# Mutating a minibinder against an ECF sigma factor

The target is an RNA polymerase sigma-70 factor of the ECF subfamily, from Bacillota.

Target sequence: MDEEHRLIRRIQKTGSAADADTLIRKYYDEIYVYAYRQTSDKETAMDLTQDIFVSVLKSIGRYDGSLSSFRTWLYRVATNKAIDRLRSRQIKNVPLDVDALDAPDESAFARQMEIRDMTRRLQSYVGTMDTDTQQIFRLKFFGEYTFSQIAEVLSIPESTVKTKYYRMLKSIKKEFDDEYTDAR

Starting binder sequence: SFSPWIQAIADKLLVVLKNLKRQGNKEAEALLARLREVRASGGENGPEDDEAVLRLRLRASAILDAQQ

Backbone model:
Amino acid sequence: MDEEHRLIRRIQKTGSAADADTLIRKYYDEIYVYAYRQTSDKETAMDLTQDIFVSVLKSIGRYDGSLSSFRTWLYRVATNKAIDRLRSRQIKNVPLDVDALDAPDESAFARQMEIRDMTRRLQSYVGTMDTDTQQIFRLKFFGEYTFSQIAEVLSIPESTVKTKYYRMLKSIKKEFDDEYTDAR
Amino acid sequence: SFSPWIQAIADKLLVVLKNLKRQGNKEAEALLARLREVRASGGENGPEDDEAVLRLRLRASAILDAQQ
């Protein structure tokens, strides 16, 4: 169990100011660099950095280490605060395209690892199913085959391909839905 | 609307695909455009929109694996 996990648990359970100070000092410089990249102004970056850590302290009770690392969660808070600040600075009636914001390289690596892990778990789960279902998964999702083409390749009725495909989707959704229900 | 699980996947995919597009990956650019279309529908097509998000996840993961 690493020291950071223990630090966060103490903050969550007791509201320890000393432990909160330790956690903030650990991440302050990198969050400031991130904020500066978003604002390109030193004074604004300092204000945003303060807002981010205020939000972190207010919401750290909702942080769940089983869903993401603290660093991943921290940058999500930071990105949300940066978006809110950009919206308040924009000219009235100009829509904000939030997917135009750049994520830091490290935040992108964290998201890439999560996608790889989720995909590995999905493929392992599909690997427990019957052989035809596993092939339907591969042909439909990676080969972009139609149900008719899959039926021809596998020498089974198209209705059987459709039944197996939609049963597989239902099973996948049921298996994984609990991980994200009411994310707090 | 999307379930919380599908929405979480879509949010993560947006970050990953934008980064891959920035690196010059043409497939990621196409996948990003498709993700934006599916998100704009707001999940109106039910299982079909869920399938589209899952397919995009699998394709993005394959791109990432090929980079290793």

All structures and outcomes here are computed predictions, and none has been tested experimentally.

## 1. Ser61Phe

Ser61, in the binder's third helix, rests against the target's Thr119. What happens when it becomes phenylalanine?

Prediction: The mutant is expected to be a weaker binder, and the starting design stays. No reliable arrangement of the complex emerges, so the cause is uncertain, but the ring may be too bulky for this spot.

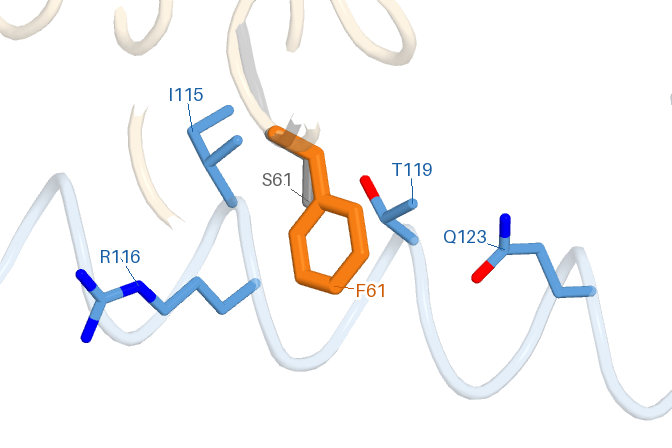
Ser61Phe laid onto the earlier pose, with the old side chain gray, the new one orange, and target residues, including Thr119 and Gln123, blue. In every panel, a dashed line is a polar contact in that particular model; some don't hold up in repeat predictions, and the text doesn't count them.

## 2. Ala8Met

Ala8, in the binder's first helix, touches the target's Tyr180. How does a long, flexible methionine fare here?

Prediction: The mutation is predicted to be neutral and is not kept. Met8 reaches the target's Met118 and Glu179 as well as Tyr180, and binder Pro47 meets target Tyr166. However, binder Trp5 loses Tyr180, so gains and losses may cancel.

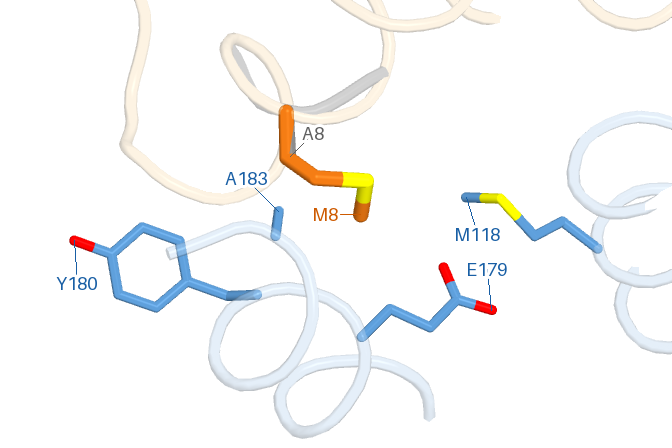
Ala8Met in the new pose, beside target Met118, Glu179 and Tyr180.

## 3. Leu58Lys

Leu58, in the binder's third helix, sits against the target's Phe137, Phe141 and Phe142. What does lysine do in its place?

Prediction: The change is expected to hurt, so leucine stays. The mutant cannot be placed on the target with confidence. A likely reason is that burying a charge among phenylalanines strips away its water without supplying an opposite charge.

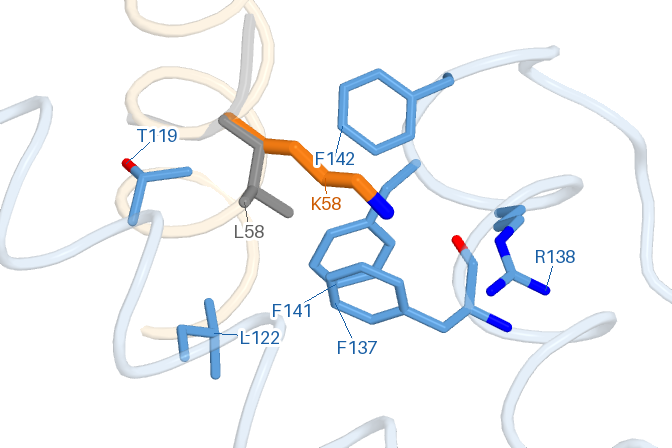
Leu58Lys laid onto the earlier pose, near target Phe137, Phe141 and Phe142.

## 4. Leu64Ser

Near the end of the binder's third helix, Leu64 lies along the target's Gln112 and Arg116. How does serine compare?

Prediction: This mutant is predicted to bind worse and is set aside. Its position on the target is uncertain, but serine is probably too short to cover the carbon stems of those two side chains, and it generally favors helices less.

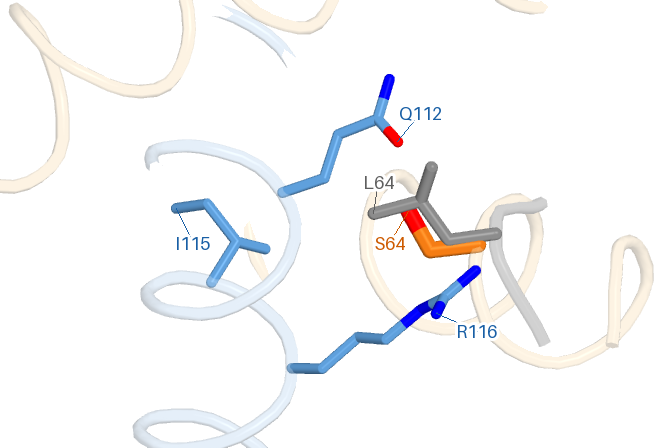
Leu64Ser laid onto the earlier pose, near target Gln112, Ile115 and Arg116.

## 5. Trp5Tyr

Trp5, early in the binder's first helix, contacts the target's Lys173, Phe176, Asp177 and Tyr180. What follows from exchanging it for tyrosine?

Prediction: The modelled interface improves greatly, and this mutant becomes the running best. The binder shifts, and Tyr5 trades the target's Lys173 for Met118 and Ile172, keeps its other partners, and forms a backbone hydrogen bond to Asp177. Binder Ser3 and Pro4 also engage Asp177, and binder Ile6 takes over Lys173. Meanwhile, binder Leu14 and Lys18 lose their contacts around target Asp99. The smaller ring plausibly lets the start of the helix settle more snugly onto a hydrophobic patch.

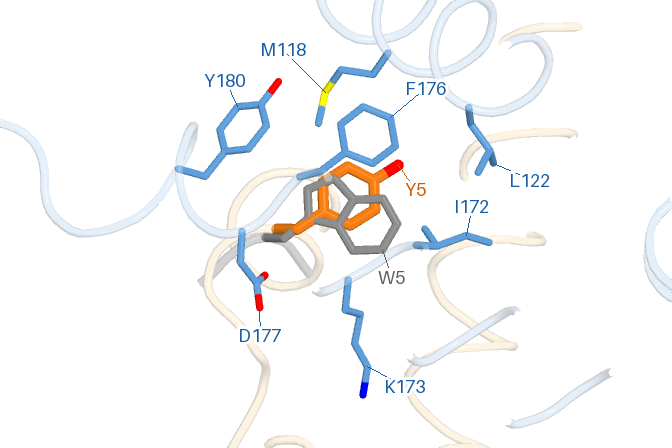
Trp5Tyr in the new pose, among target Met118, Ile172, Phe176, Asp177 and Tyr180.

## 6. Ile6Leu

In the running best, Ile6 of the first helix leans on the target's Lys173. Does a switch to its isomer, leucine, matter?

Prediction: The mutant is expected to be a much weaker binder, and isoleucine stays. Leu6 finds no lasting partner and the binder moves. Its third helix gains contacts, but its Ser3 and Pro4 lose target Asp177, and Pro4 also leaves target Tyr180. Isoleucine's branch near the backbone may be what seats this end.

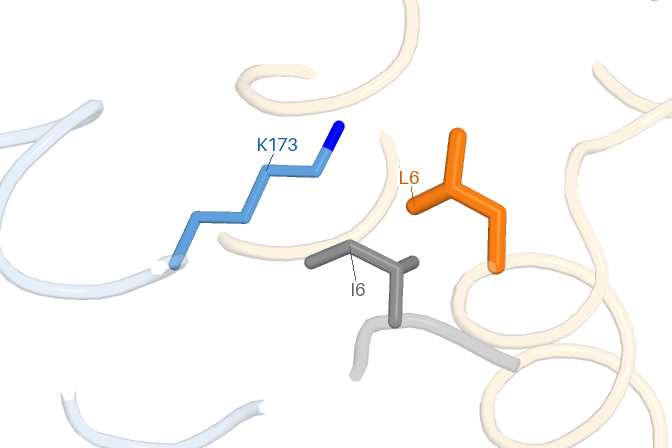
Ile6Leu beside target Lys173.

## 7. Arg55Val

Arg55, in the binder's third helix, touches target Phe141 and hydrogen bonds to the backbone of Lys140 and Phe141, although it sits near that lysine's positive charge. What is the effect of valine?

Prediction: The mutation is predicted to be deleterious and is dropped. Val55 still touches Phe141, but its side chain cannot make hydrogen bonds. Those bonds apparently outweigh any repulsion between the charges.

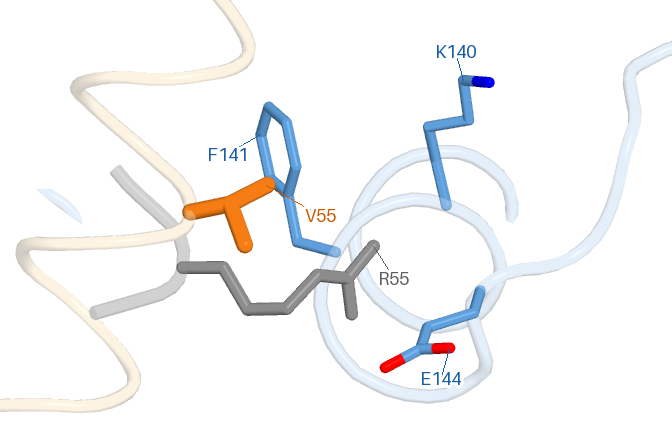
Arg55Val with target Lys140, Phe141 and Glu144.

## 8. Gln23Tyr

Gln23, at the end of the binder's first helix, only grazes the target's Arg71. What does tyrosine do at this edge?

Prediction: The modelled interface deteriorates, so glutamine remains. Tyr23 merely brushes target Asp102, Ala103 and Pro104. Elsewhere, binder Asn19 loses its hydrogen bond to target Gln112, and binder Arg57 leaves target Met118, suggesting an indirect cost.

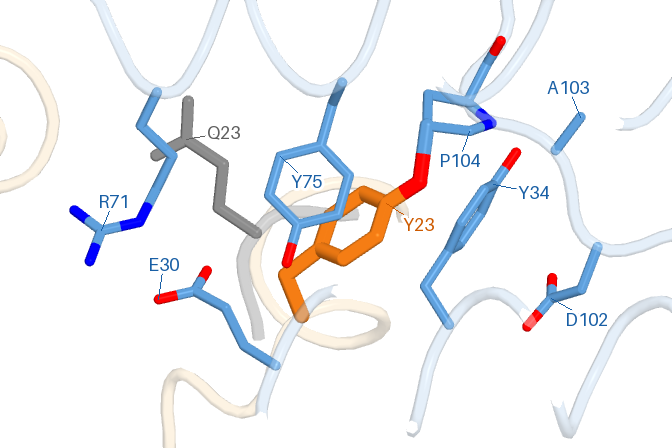
Gln23Tyr with target Arg71, Asp102, Ala103 and Pro104.

## 9. Val16Arg

Val16, midway along the binder's first helix, nestles against the target's Arg111 and Gln112. How does arginine fare there?

Prediction: It is expected to hurt badly and is not carried forward. No dependable binding position is found. Arginine probably crowds a space suited to valine while bringing a positive charge up against the target's Arg111.

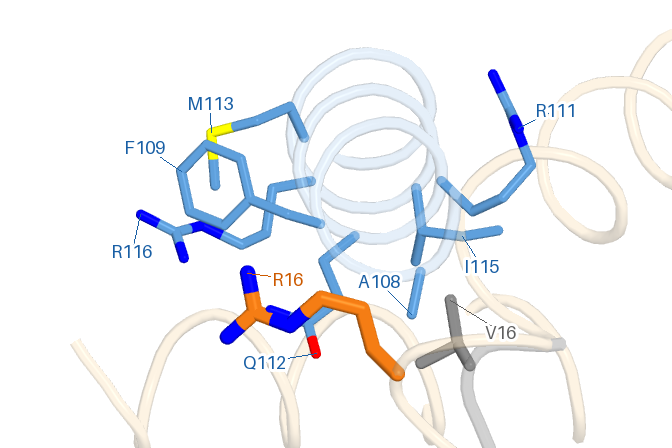
Val16Arg laid onto the earlier pose, near target Ala108, Arg111, Gln112 and Ile115.

## 10. Asp65Glu

Asp65, in the binder's third helix, forms a salt bridge with the target's Arg116. What if glutamate extends the acid by one carbon?

Prediction: The mutant is predicted to bind about as well, and the running best is unchanged. Glu65 makes only glancing contact with Arg116, which suggests that the salt bridge contributes little.

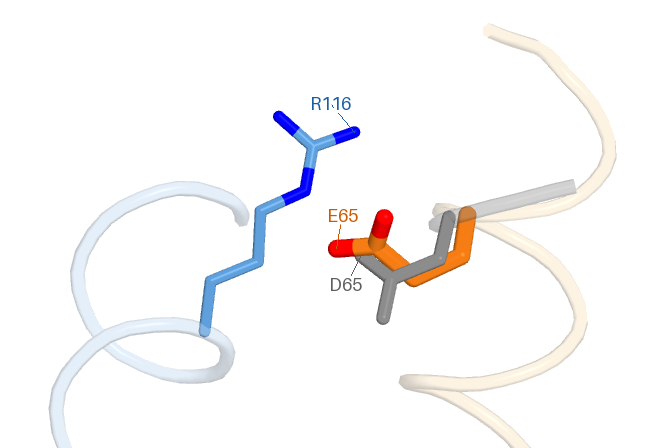
Asp65Glu beside target Arg116.

## 11. Pro47Asp

Pro47, at the start of the binder's third helix, touches the target's Tyr166. What comes of placing aspartate here?

Prediction: The change is expected neither to help nor to hurt, and proline stays. Asp47 keeps Tyr166, reaches target Leu169 and forms a salt bridge with target Lys173, while binder Asn19 loses its hydrogen bond to target Gln112. The new charge pair may only repay the cost of displacing water.

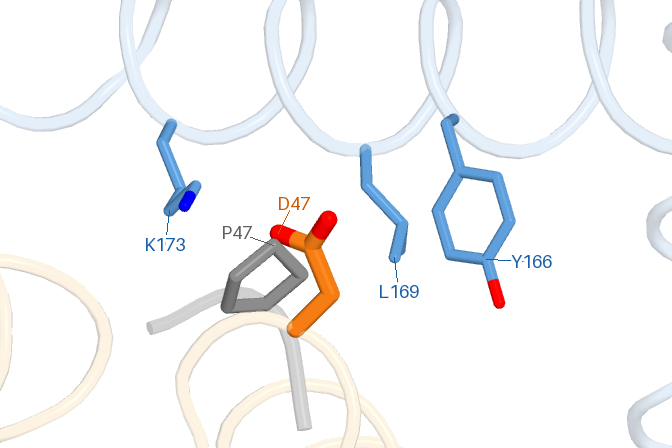
Pro47Asp with target Tyr166, Leu169 and Lys173.

## 12. Asn19His

Asn19, in the binder's first helix, contacts the target's Ala108 and hydrogen bonds to its Gln112. How does histidine compare?

Prediction: The modelled interface holds about level, and the mutation is not adopted. His19 preserves both interactions, probably because its ring also offers hydrogen bonding. Binder Leu64 gains a backbone hydrogen bond to target Arg116, while binder Glu51 loses its packing against target Tyr165.

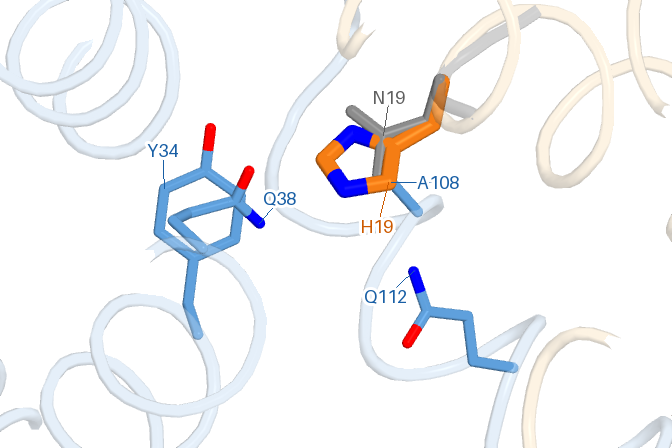
Asn19His in the new pose, near target Ala108 and Gln112.

## 13. Ala8Ile

The binder's Ala8 still faces the target's Tyr180. What happens with isoleucine at this first-helix position?

Prediction: This mutant is predicted to bind far worse and is discarded. Ile8 still touches Tyr180, but the binder shifts. Its Pro4 loses target Asp177 and Tyr180, and its Tyr5 loses target Ile172, although its Arg22 gains a salt bridge with target Asp105. Methionine is tolerated in the starting design, so rigid branching may matter more than size, though the Tyr5 pose may also leave less room.

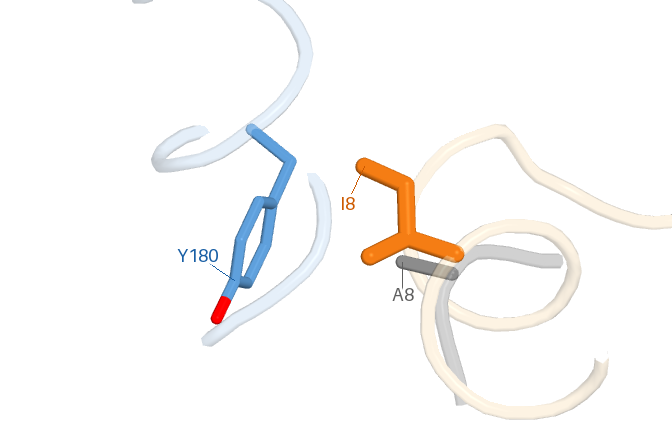
Ala8Ile in the new pose, beside target Tyr180.

## 14. Ser61Asn

Back in the binder's third helix, Ser61 remains against the target's Thr119. What does asparagine do here?

Prediction: The mutation is predicted to be neutral, so serine stays. Asn61 keeps the contact, though binder Arg57 loses its hydrogen bond to Thr119. Taken with the phenylalanine result, this suggests room for a modest polar side chain but not a large ring.

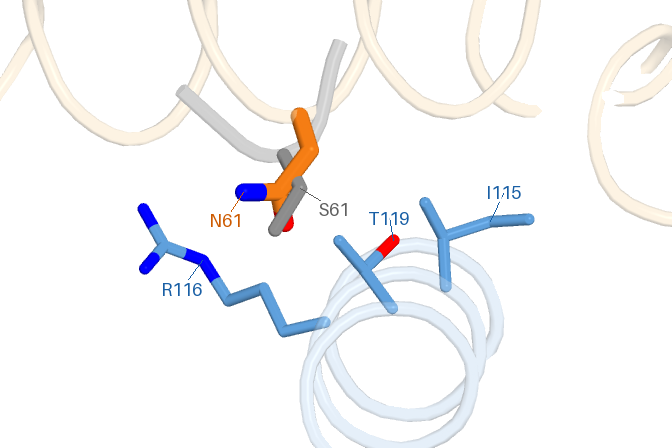
Ser61Asn with target Ile115, Arg116 and Thr119.

## 15. Arg57Met

Arg57, in the binder's third helix, lies across the target's Ile115, Met118, Thr119 and Leu122 and hydrogen bonds to Thr119. What is the effect of methionine?

Prediction: The mutation is predicted to be beneficial, and it joins Tyr5 in the running best. Met57 touches the same residues without the hydrogen bond. This patch is mostly hydrophobic, so methionine probably offers similar reach without the cost of partly burying a charge.

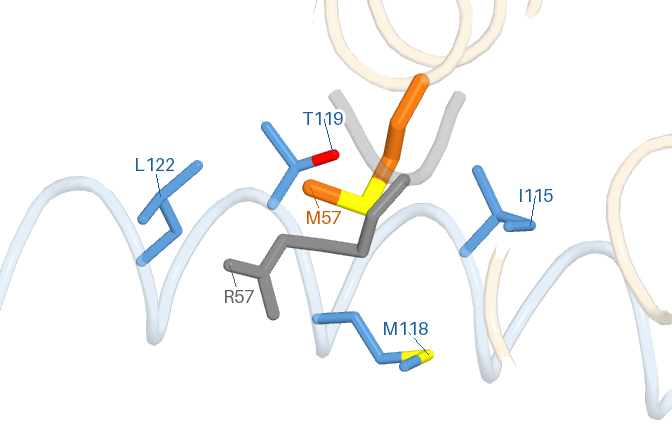
Arg57Met among target Ile115, Met118, Thr119 and Leu122.

## 16. Leu64Gln

The binder's Leu64 still lies along the target's Gln112 and Arg116. How does glutamine fare at this end of the third helix?

Prediction: The mutant is expected to be a comparable binder and is not kept. Gln64 holds both contacts, although binder Asn19 loses its hydrogen bond to Gln112. Set beside the serine result, this implies that length or helix preference matters more here than hydrophobicity.

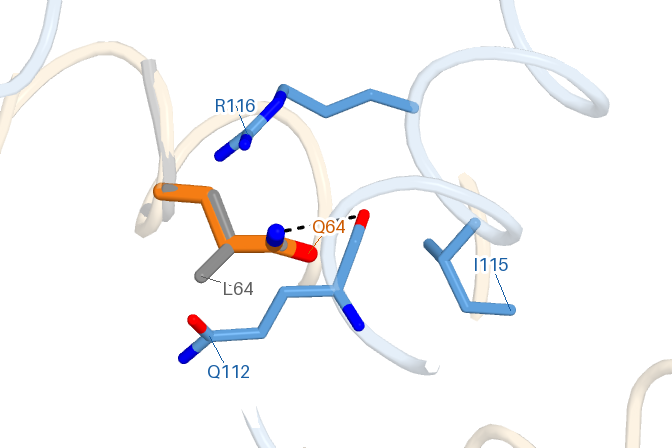
Leu64Gln in the new pose, near target Gln112, Ile115 and Arg116.

## 17. Tyr5Phe

Tyr5, in the binder's first helix, contacts the target's Met118, Ile172, Phe176, Asp177 and Tyr180. What happens when a change to phenylalanine removes its hydroxyl?

Prediction: Predicted binding is about the same, and tyrosine stays. Phe5 retains all these partners and the backbone hydrogen bond to Asp177, while binder Ser61 gains a hydrogen bond to target Thr119. The advantage over tryptophan therefore seems to come from the ring's size and shape.

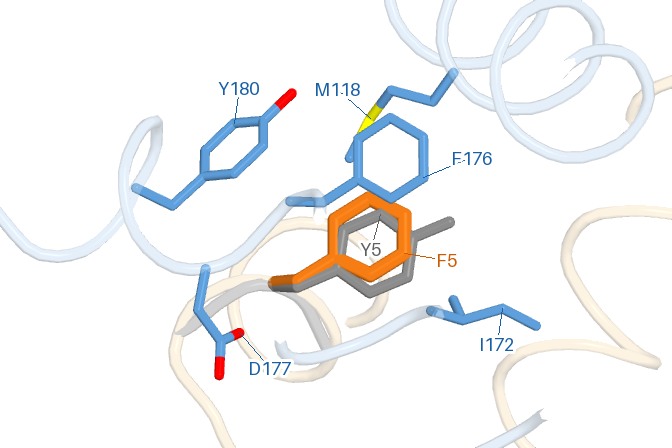
Tyr5Phe in the new pose, among target Met118, Ile172, Phe176, Asp177 and Tyr180.

## 18. Asp65Glu

With Met57 now in the same helix, the binder's Asp65 still pairs with the target's Arg116. What does glutamate do in this setting?

Prediction: It is again predicted to be neutral and is left out. Glu65 has no persistent target contact, while binder Lys18 and Lys21 gain salt bridges with target Asp102 and Asp99, respectively. The local contacts do not explain these distant changes.

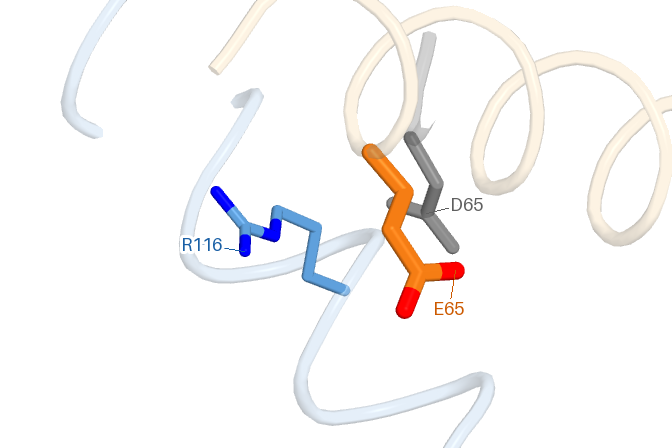
Asp65Glu with target Arg116.

## What this target wants from a binder

The best design overall is Trp5Tyr/Arg57Met. It is predicted to bind far better than the starting design, and its interface is modelled with confidence.

Final binder sequence: SFSPYIQAIADKLLVVLKNLKRQGNKEAEALLARLREVRASGGENGPEDDEAVLRLMLRASAILDAQQ

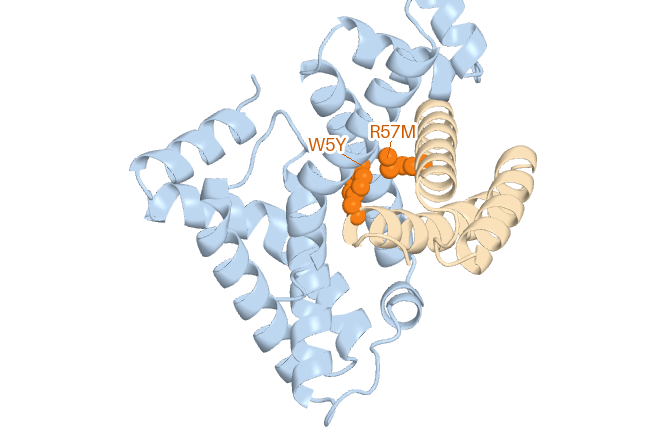
The final complex, with the target pale blue, the binder pale orange, and the Trp5Tyr/Arg57Met side chains as orange spheres.

The binder's first and third helices carry the interface. In the first, the predictions favor a single aromatic ring at position 5, tyrosine or phenylalanine, against target Met118, Ile172 and Phe176. They also favor keeping isoleucine at 6 and a compact valine at 16. Alanine suffices at 8, and either asparagine or histidine serves at 19.

In the third helix, the predictions favor hydrophobic side chains at 57 and 58, with methionine near target Ile115 and Leu122, and leucine against target Phe141 and Phe142. They prefer arginine at 55, where it hydrogen bonds to the target's backbone, a small polar residue at 61, and the reach of leucine or glutamine at 64.

The changes to avoid, according to these predictions, are positive charges at binder positions 16, 57 and 58, bulky rings at 23 and 61, and short side chains at 55 and 64. Even leucine at 6 or isoleucine at 8 shifts the binder at a large predicted cost, whereas adding a salt bridge at 47 or loosening one at 65 is expected to make little difference.